Researcher: A lysine on one helix of ribosome-binding factor A sits among acidic and aromatic side chains of this antibody Fv. What surrounds it?

Target: MKKKSSRLIRINEEIKKELSNLIRTELKDPRVNPMTTVVNVHTTSDLKHCKVFISVLGNEEDKEETVNALNKASSFIRTEIARLINLRNTPELKFIKDDSIEQSIHMSKIIDEISKKDE

Starting design: VH: EVQLVQSGAELKKPGESLKISCKASGYTFTYFFIVWVRQMPGEGLEWMGSIFPGDSDTRYSLSFEGRVTFSVDKSTTTAYLQWSSLKVSDSAIYYCAREDINLFGPYGFDPWGQGTLVTVSS VL: DIVMTQSPSSLSASVGDRVTITCRASQSIRKALNWYQQKPGKAPKVLIYAASNLQSGIPSRFSGSGSGSHFTLTISSLQPEDFATYYCQENKKLFVATFGQGTKVEIK

A model of the two together, with the target as the first chain:
């Protein structure tokens, strides 16, 4: 059974926590959709890179614009995260669209429609 | 002090090339957009396009695509606006401005350069 | 794609008057609207960002309101130094901006 570094797990949890709080309370740029959620983060073991999976509830244009804005601001966000969680080697952030929540909702609607047909 | 200082006025003939500059200071150059705005004599402000110095990603308005080129030099924190072949209709004042993408504001164009007057006449 | 329509194109008013300038977008831009002042021979300067936030150093007589497609700039008590042209500008999409055509405010 492989064990993950408790340090890496803790770092991922702290990054996710601070990014989620930053997006919810501090980012007021009108180009960032307010229905934006950090789903998960994956930091490499060398602490150089962090993938941030973002769910944006809205049309495809809003999703692309929000992800693009976050990536353009990623160096600034990295600096803010480093300050907030006091990391000496803060990873580079890459924001990635995650459609898993919307895919789950879509499948639930299909299942509901099939069930209504059988009744 | 956050500043954008533009190069001096230009007097050119049709068909000549031109490169004007916008020197940024007092902030992290790679964290903000540089925006180019044209103002024709007696007229309003017209967005020409934007460049992101952090990765050189560039967008032109449809009116200016193929007509101008934006570039940056990160080592001198300078943005450039360039024409390969000027027309008389390019006579205008050209502004550079900074647009915030660091997500904390202000979200408008601030500051602006002082403008570069370009006059193209035969 | 987004068209910004400013009204009026010009106006004359006396010192102390309340002045209102409107700006309409052809589609919703949420709060991604900024207001600029430009005096003759000078670069524009930002007054209001994100529809209603007053820029640092701008007098409190300036205010902005609106959301979606309908926005206003208000000068509560016009001063002699407010003679200028005022522009609205949207920047809802990254790398894209559109200015209104401007409103010239003349004092007297």
């Amino acid at each position: 059974m492989k064990k993950k570094s408790s340090r890496l797990i803790r770092i991922n949890e702290e990054i996710k926590k601070e990014l989620s709080n930053l997006i919810r309370t501090e980012l007021k740029d009108p180009r960032v959709n307010p229905m934006t959620t950090v789903v998960n983060v994956h930091t490499t073991s060398d602490l150089k890179h962090c993938k941030v999976f973002i769910s944006v509830l809205g049309n495809e244009e809003d999703k692309e614009e929000t992800v693009n804005a976050l990536n353009k601001a990623s160096s600034f966000i990295r600096t803010e995260i480093a300050r907030l969680i006091n990391l000496r080697n803060t990873p580079e952030l890459k924001f990635i669209k995650d459609d898993s929540i919307e895919q789950s909702i879509h499948m639930s609607k299909i299942i509901d429609e099939i069930s209504k047909k059988d009744e | 002090e956050v500043q954008l200082v533009q190069s001096g006025a230009e007097l050119k003939k049709p068909g000549e090339s031109l490169k004007i500059s916008c020197k940024a200071s007092g902030y992290t150059f790679t964290y903000f957009f540089i925006v180019w705005v044209r103002q024709m004599p007696g007229e309003g402000l017209e967005w020409m396009g934007s460049i992101f110095p952090g990765d050189s990603d560039t967008r032109y308005s449809l009116s200016f695509e193929g007509r101008v080129t934006f570039s940056v030099d990160k080592s001198t924190t300078t943005a450039y606006l360039q024409w390969s072949s000027l027309k008389v209709s390019d006579s205008a004042i050209y502004y550079c401005a900074r647009e915030d993408i660091n997500l904390f504001g202000p979200y408008g164009f601030d500051p602006w350069g002082q403008g570069t007057l370009v006059t193209v006449s035969s | 794609d987004i068209v910004m329509t400013q009204s009026p194109s010009s106006l004359s008013a006396s010192v102390g008057d309340r002045v209102t300038i409107t700006c309409r977008a052809s589609q919703s831009i949420r709060k991604a609207l900024n207001w600029y002042q430009q005096k003759p021979g000078k670069a524009p300067k930002v007054l209001i960002y994100a529809a209603s936030n007053l820029q640092s150093g701008i007098p409190s007589r300036f205010s902005g309101s609106g959301s979606g497609s309908h926005f206003t700039l208000t000068i509560s008590s016009l001063q002699p130094e407010d003679f200028a042209t005022y522009y609205c500008q949207e920047n809802k999409k990254l790398f894209v901006a559109t200015f209104g055509q401007g409103t010239k405010v003349e004092i007297k």

Modeller: Every structure and outcome here is computed, and none is measured. Numbering is sequential along each chain. The lysine is target K72, which forms salt bridges with heavy-chain D55 and D57. Heavy-chain L103 and F104, in CDR-H3, lie against a hydrophobic patch including target L22, L27, A73 and F76. Both chains touch the target loop from K28 to R31.

Researcher: What happens with heavy-chain F33->I/F104->L and light-chain N91->Y?

Modeller: The calculation sees little difference, so the starting design remains the current lead. Heavy-chain L104 keeps target E26 and F76 but misses L22, which phenylalanine reaches, and I33 loses a faint contact. Light-chain Y91 adds packing on target P30 and R31, while light-chain K93 loses its salt bridge to E61. Gains and losses may cancel.

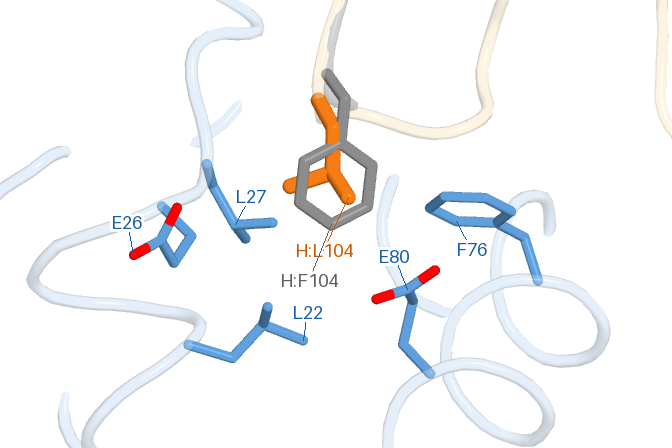
Heavy-chain F104->L near target L22, E26, L27, F76 and E80, with the old side chain gray, the new one orange and target residues blue. Only one of the repeated predictions is pictured each time, with dashes for its possible hydrogen bonds; only those that persist from model to model count as bonds in the text.

Researcher: And heavy-chain Y31->S/D100->S?

Modeller: This mutant is favored and becomes the current lead. In CDR-H1, serine gives up tyrosine's packing on target S75 and hydrogen bond to T79, but still touches F76. Position 100 keeps its backbone hydrogen bond to target R31, which needs no particular side chain. Heavy-chain F32, F33 and I101 gain packing on target F76, K72 and A73 respectively, though Y107 loosens its hold on the loop. Smaller residues may let the neighbors settle against the helix, but neither edit can be credited alone.

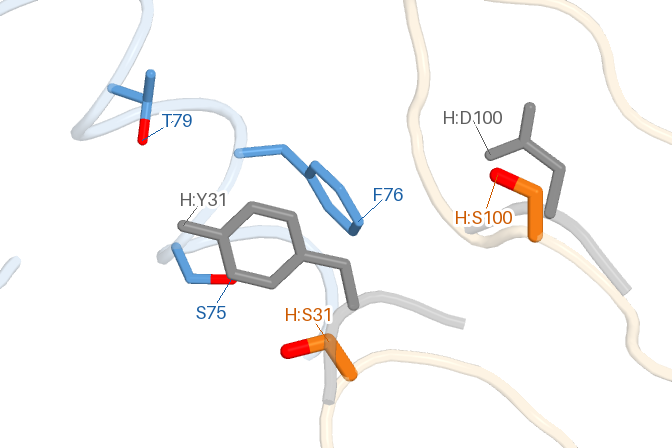
Heavy-chain Y31->S/D100->S with target S75, F76 and T79.

Researcher: What about heavy-chain D55->F?

Modeller: It is strongly disfavored, and the complex can no longer be placed with confidence. The aspartate, in CDR-H2, pairs with target K72. Phenylalanine cannot balance that positive charge, so the lost salt bridge is a likely cause, perhaps along with added bulk.

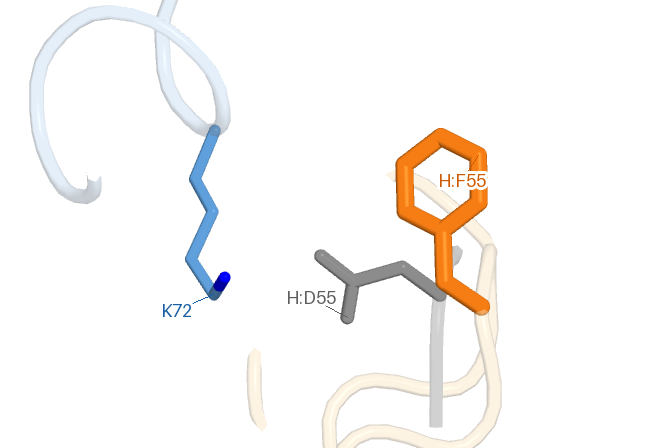
Heavy-chain D55->F overlaid on the current lead's pose, with target K72.

Researcher: How does heavy-chain D57->Q with light-chain A32->R fare?

Modeller: The pair is expected to hurt badly. Heavy-chain Q57 hydrogen-bonds to target K72, replacing aspartate's salt bridge and packing. Light-chain R32, in CDR-L1, reaches target R31 and bonds to the backbone of P30, but light-chain R30 loses its own bond to that backbone. Weaker charge pairing and crowding at the loop could both contribute.

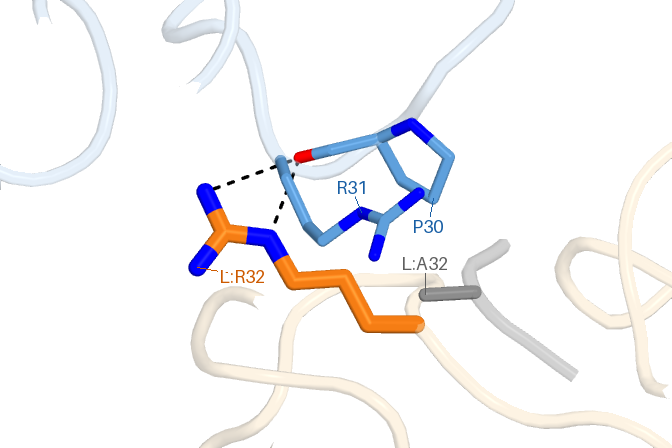
Light-chain A32->R beside target P30 and R31.

Researcher: And light-chain A32->K alone?

Modeller: The calculation disfavors it. Lysine keeps alanine's packing on target P30 and adds a hydrogen bond to its backbone, so the contacts do not explain the decline. Possibly a long, positive side chain is a poor fit so near target R31.

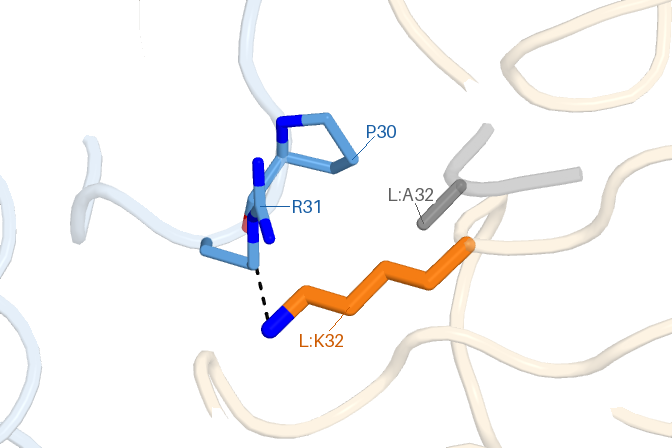
Light-chain A32->K beside target P30 and R31.

Researcher: What comes of heavy-chain F33->D/F52->E with light-chain L94->R?

Modeller: That mutant is heavily disfavored. Both heavy-chain phenylalanines pack on target K72 in the current lead. D33 makes no lasting contact, and although E52 forms a salt bridge to the lysine, heavy-chain D55 and D57 lose theirs. In CDR-L3, light-chain R94 leaves target A69, which leucine touches, and brings its positive charge close to target R31. Repulsion there and disruption around K72 are both plausible costs.

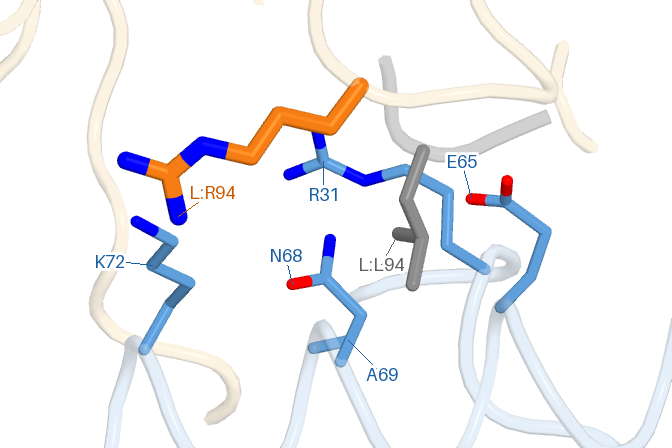
Light-chain L94->R among target R31, E65, N68, A69 and K72.

Researcher: What about heavy-chain F52->Q with light-chain K92->D?

Modeller: A large setback is expected. Heavy-chain Q52 trades packing on target K72 for a hydrogen bond, and heavy-chain S31 and F32 come away from target F76. Light-chain position 92 only grazes target R31 with either charge. Lysine has a long hydrocarbon stem that an aromatic ring can cover, so losing the ring may matter, though the two edits cannot be separated.

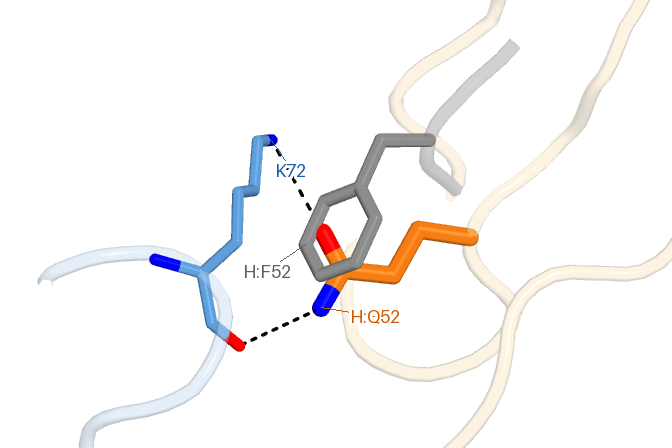
Heavy-chain F52->Q beside target K72.

Researcher: And heavy-chain L103->S with light-chain K93->N?

Modeller: These are sharply disfavored, leaving no reliable model of the complex. In the current lead, heavy-chain L103 nestles against target V32, L70 and A73, and light-chain K93 pairs with target E61. Serine is too small and polar to fill such a hydrophobic spot, and asparagine has no charge to offer. Either loss could be responsible.

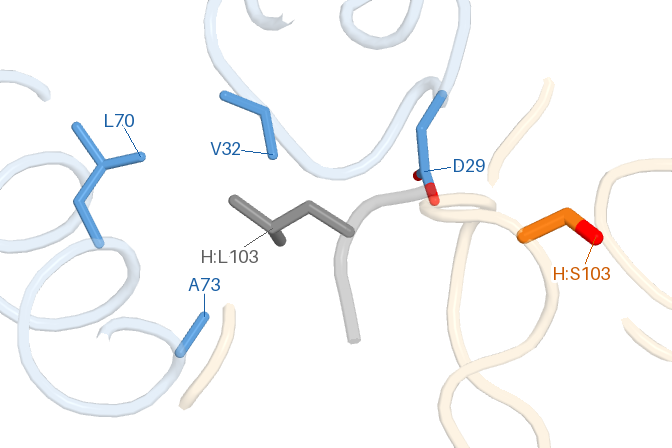
Heavy-chain L103->S overlaid on the current lead's pose, with target D29, V32, L70 and A73.

Researcher: What does heavy-chain Y107->W do?

Modeller: The prediction is essentially unchanged, and the current lead stays. Tyrosine rests on target D29 and P30. Tryptophan does too, also reaching K28 and hydrogen-bonding to D29. Extra contact with this polar loop apparently earns little.

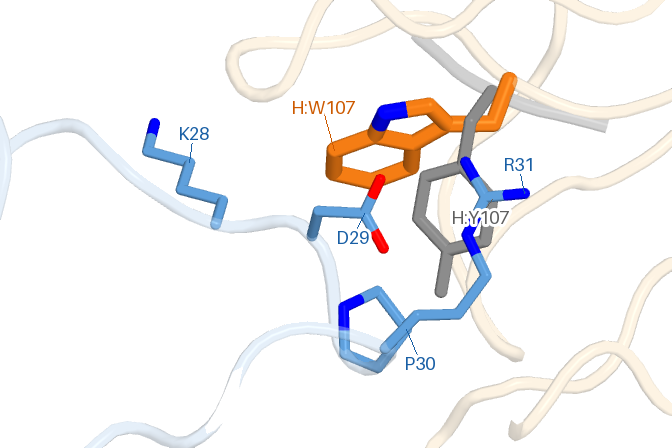
Heavy-chain Y107->W against target K28, D29, P30 and R31.

Researcher: How about heavy-chain D55->R/R59->Q with light-chain A32->I?

Modeller: The calculation strongly disfavors them and finds no convincing arrangement. Heavy-chain R55 would put a positive charge where aspartate pairs with target K72, and the result echoes the phenylalanine mutant there. Heavy-chain R59 only brushes target E65 in the current lead. Light-chain I32 adds bulk where alanine meets target P30, which might compound the problem.

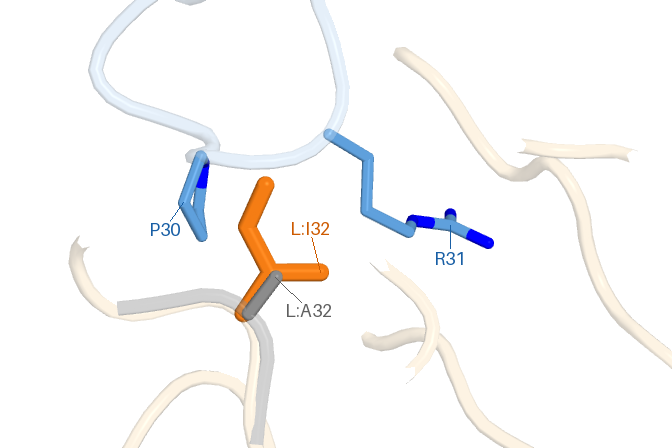
Light-chain A32->I overlaid on the current lead's pose, with target P30 and R31.

Researcher: And heavy-chain N102->D/G105->S/Y107->H?

Modeller: They are expected neither to help nor to hurt appreciably, so nothing is carried forward. Heavy-chain D102 packs on target F76 as asparagine does, and position 105 stays clear of the target. H107 loses tyrosine's contacts, while neighboring P106 picks up target K28 and D29, perhaps compensating.

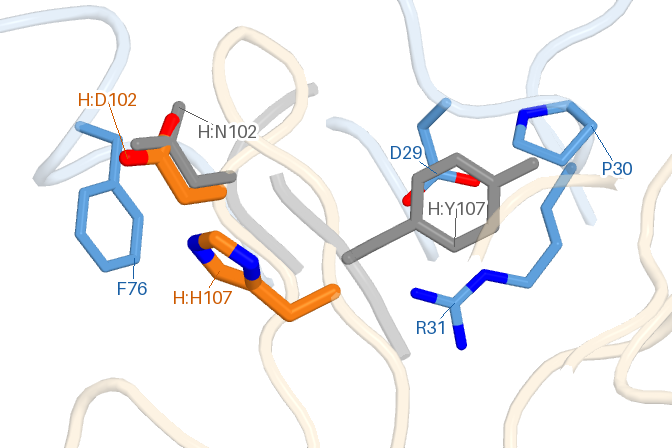
Heavy-chain Y107->H and N102->D with target D29, P30, R31 and F76.

Researcher: What about heavy-chain F52->Y/Y107->I?

Modeller: This mutant comes out about level with the current lead, which stays. Heavy-chain Y52 preserves the aromatic packing on target K72. I107 keeps target P30 and exchanges D29 for R31, while heavy-chain I101 slips off target A69 and A73. Position 107 seems to accept quite different shapes.

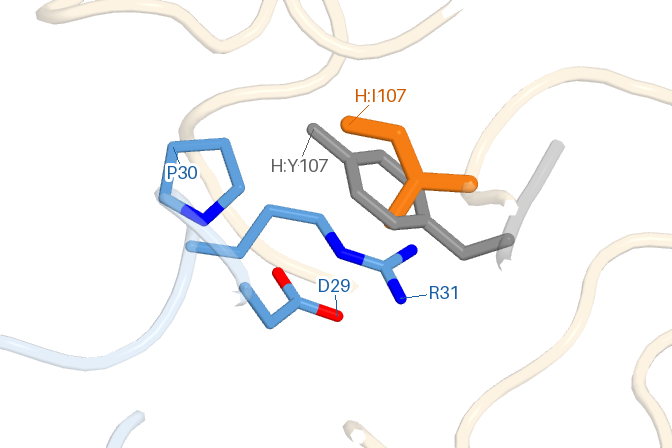
Heavy-chain Y107->I against target D29, P30 and R31.

Researcher: And heavy-chain R59->G/Y107->F with light-chain K92->L?

Modeller: The calculation favors this mutant, making it the current lead. Heavy-chain F107 keeps target D29 and P30 and adds R31. Heavy-chain G59 gives up a marginal contact with target E65, and light-chain L92 only skims target P30 and R31. A more nonpolar surface against the loop may help, but isoleucine at 107 also reaches R31 in a mutant with no gain, and no edit here is isolated.

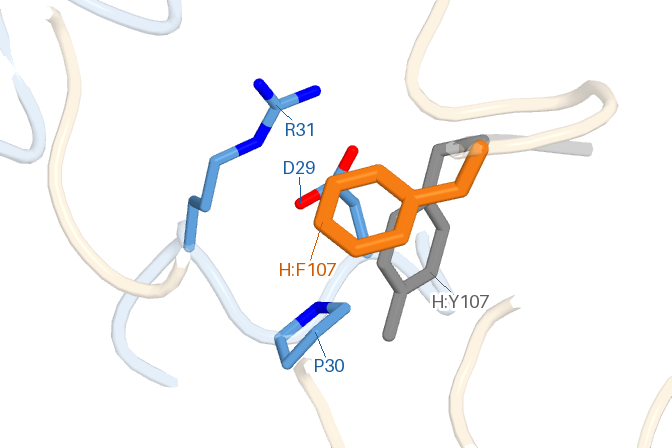
Heavy-chain Y107->F against target D29, P30 and R31.

Researcher: What does light-chain N91->K do?

Modeller: It is expected to help and is carried forward. Asparagine hardly touches target R31, and lysine places a like charge near it, which would normally be unfavorable. Elsewhere, heavy-chain L103 gains packing on target L70 relative to the preceding lead. A small shift in seating is possible, but the local contacts do not account for the improvement.

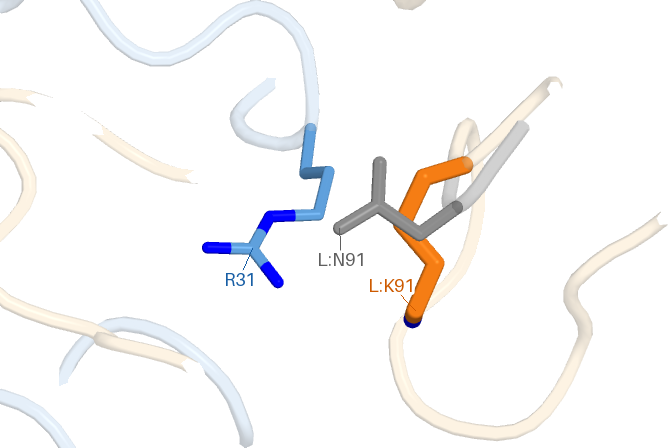
Light-chain N91->K beside target R31.

Researcher: Which design is best overall?

Modeller: That mutant, which the calculation favors over the start by a wide margin, with a confidently modelled interface. It carries heavy-chain Y31->S/R59->G/D100->S/Y107->F and light-chain N91->K/K92->L.

Final design: VH: EVQLVQSGAELKKPGESLKISCKASGYTFTSFFIVWVRQMPGEGLEWMGSIFPGDSDTGYSLSFEGRVTFSVDKSTTTAYLQWSSLKVSDSAIYYCARESINLFGPFGFDPWGQGTLVTVSS VL: DIVMTQSPSSLSASVGDRVTITCRASQSIRKALNWYQQKPGKAPKVLIYAASNLQSGIPSRFSGSGSGSHFTLTISSLQPEDFATYYCQEKLKLFVATFGQGTKVEIK

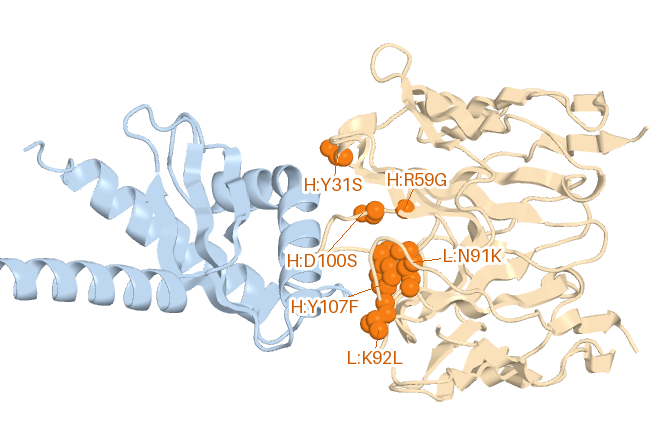
The final complex, with the target pale blue, the binder pale orange and side chains that differ from the start as orange spheres.

Researcher: What does this target want from a binder?

Modeller: The predictions favor meeting target K72 with both charge and cover: aspartates at heavy-chain 55 and 57, and aromatic rings at heavy-chain 33 and 52 and light-chain 95. The case is clearest for D55, which is also changed alone. They favor large hydrophobic residues at heavy-chain 103 and 104 for the patch around target L27, L70, A73 and I77, with heavy-chain I101 and light-chain L94 along the helix. Heavy-chain E99 pairs with target R31 and light-chain K93 with target E61, though neither is examined alone.

Serines at heavy-chain 31 and 100 are favored together, and heavy-chain 107 is tolerant, with phenylalanine in the best design. Light-chain 32 does best as alanine among the residues tried. Positive charge near target R31 depends on position, since lysine is favored at light-chain 91 and disfavored at 32. The predictions argue against removing the aspartates around K72, making the hydrophobic contacts polar, or treating an added hydrogen bond as a gain in itself.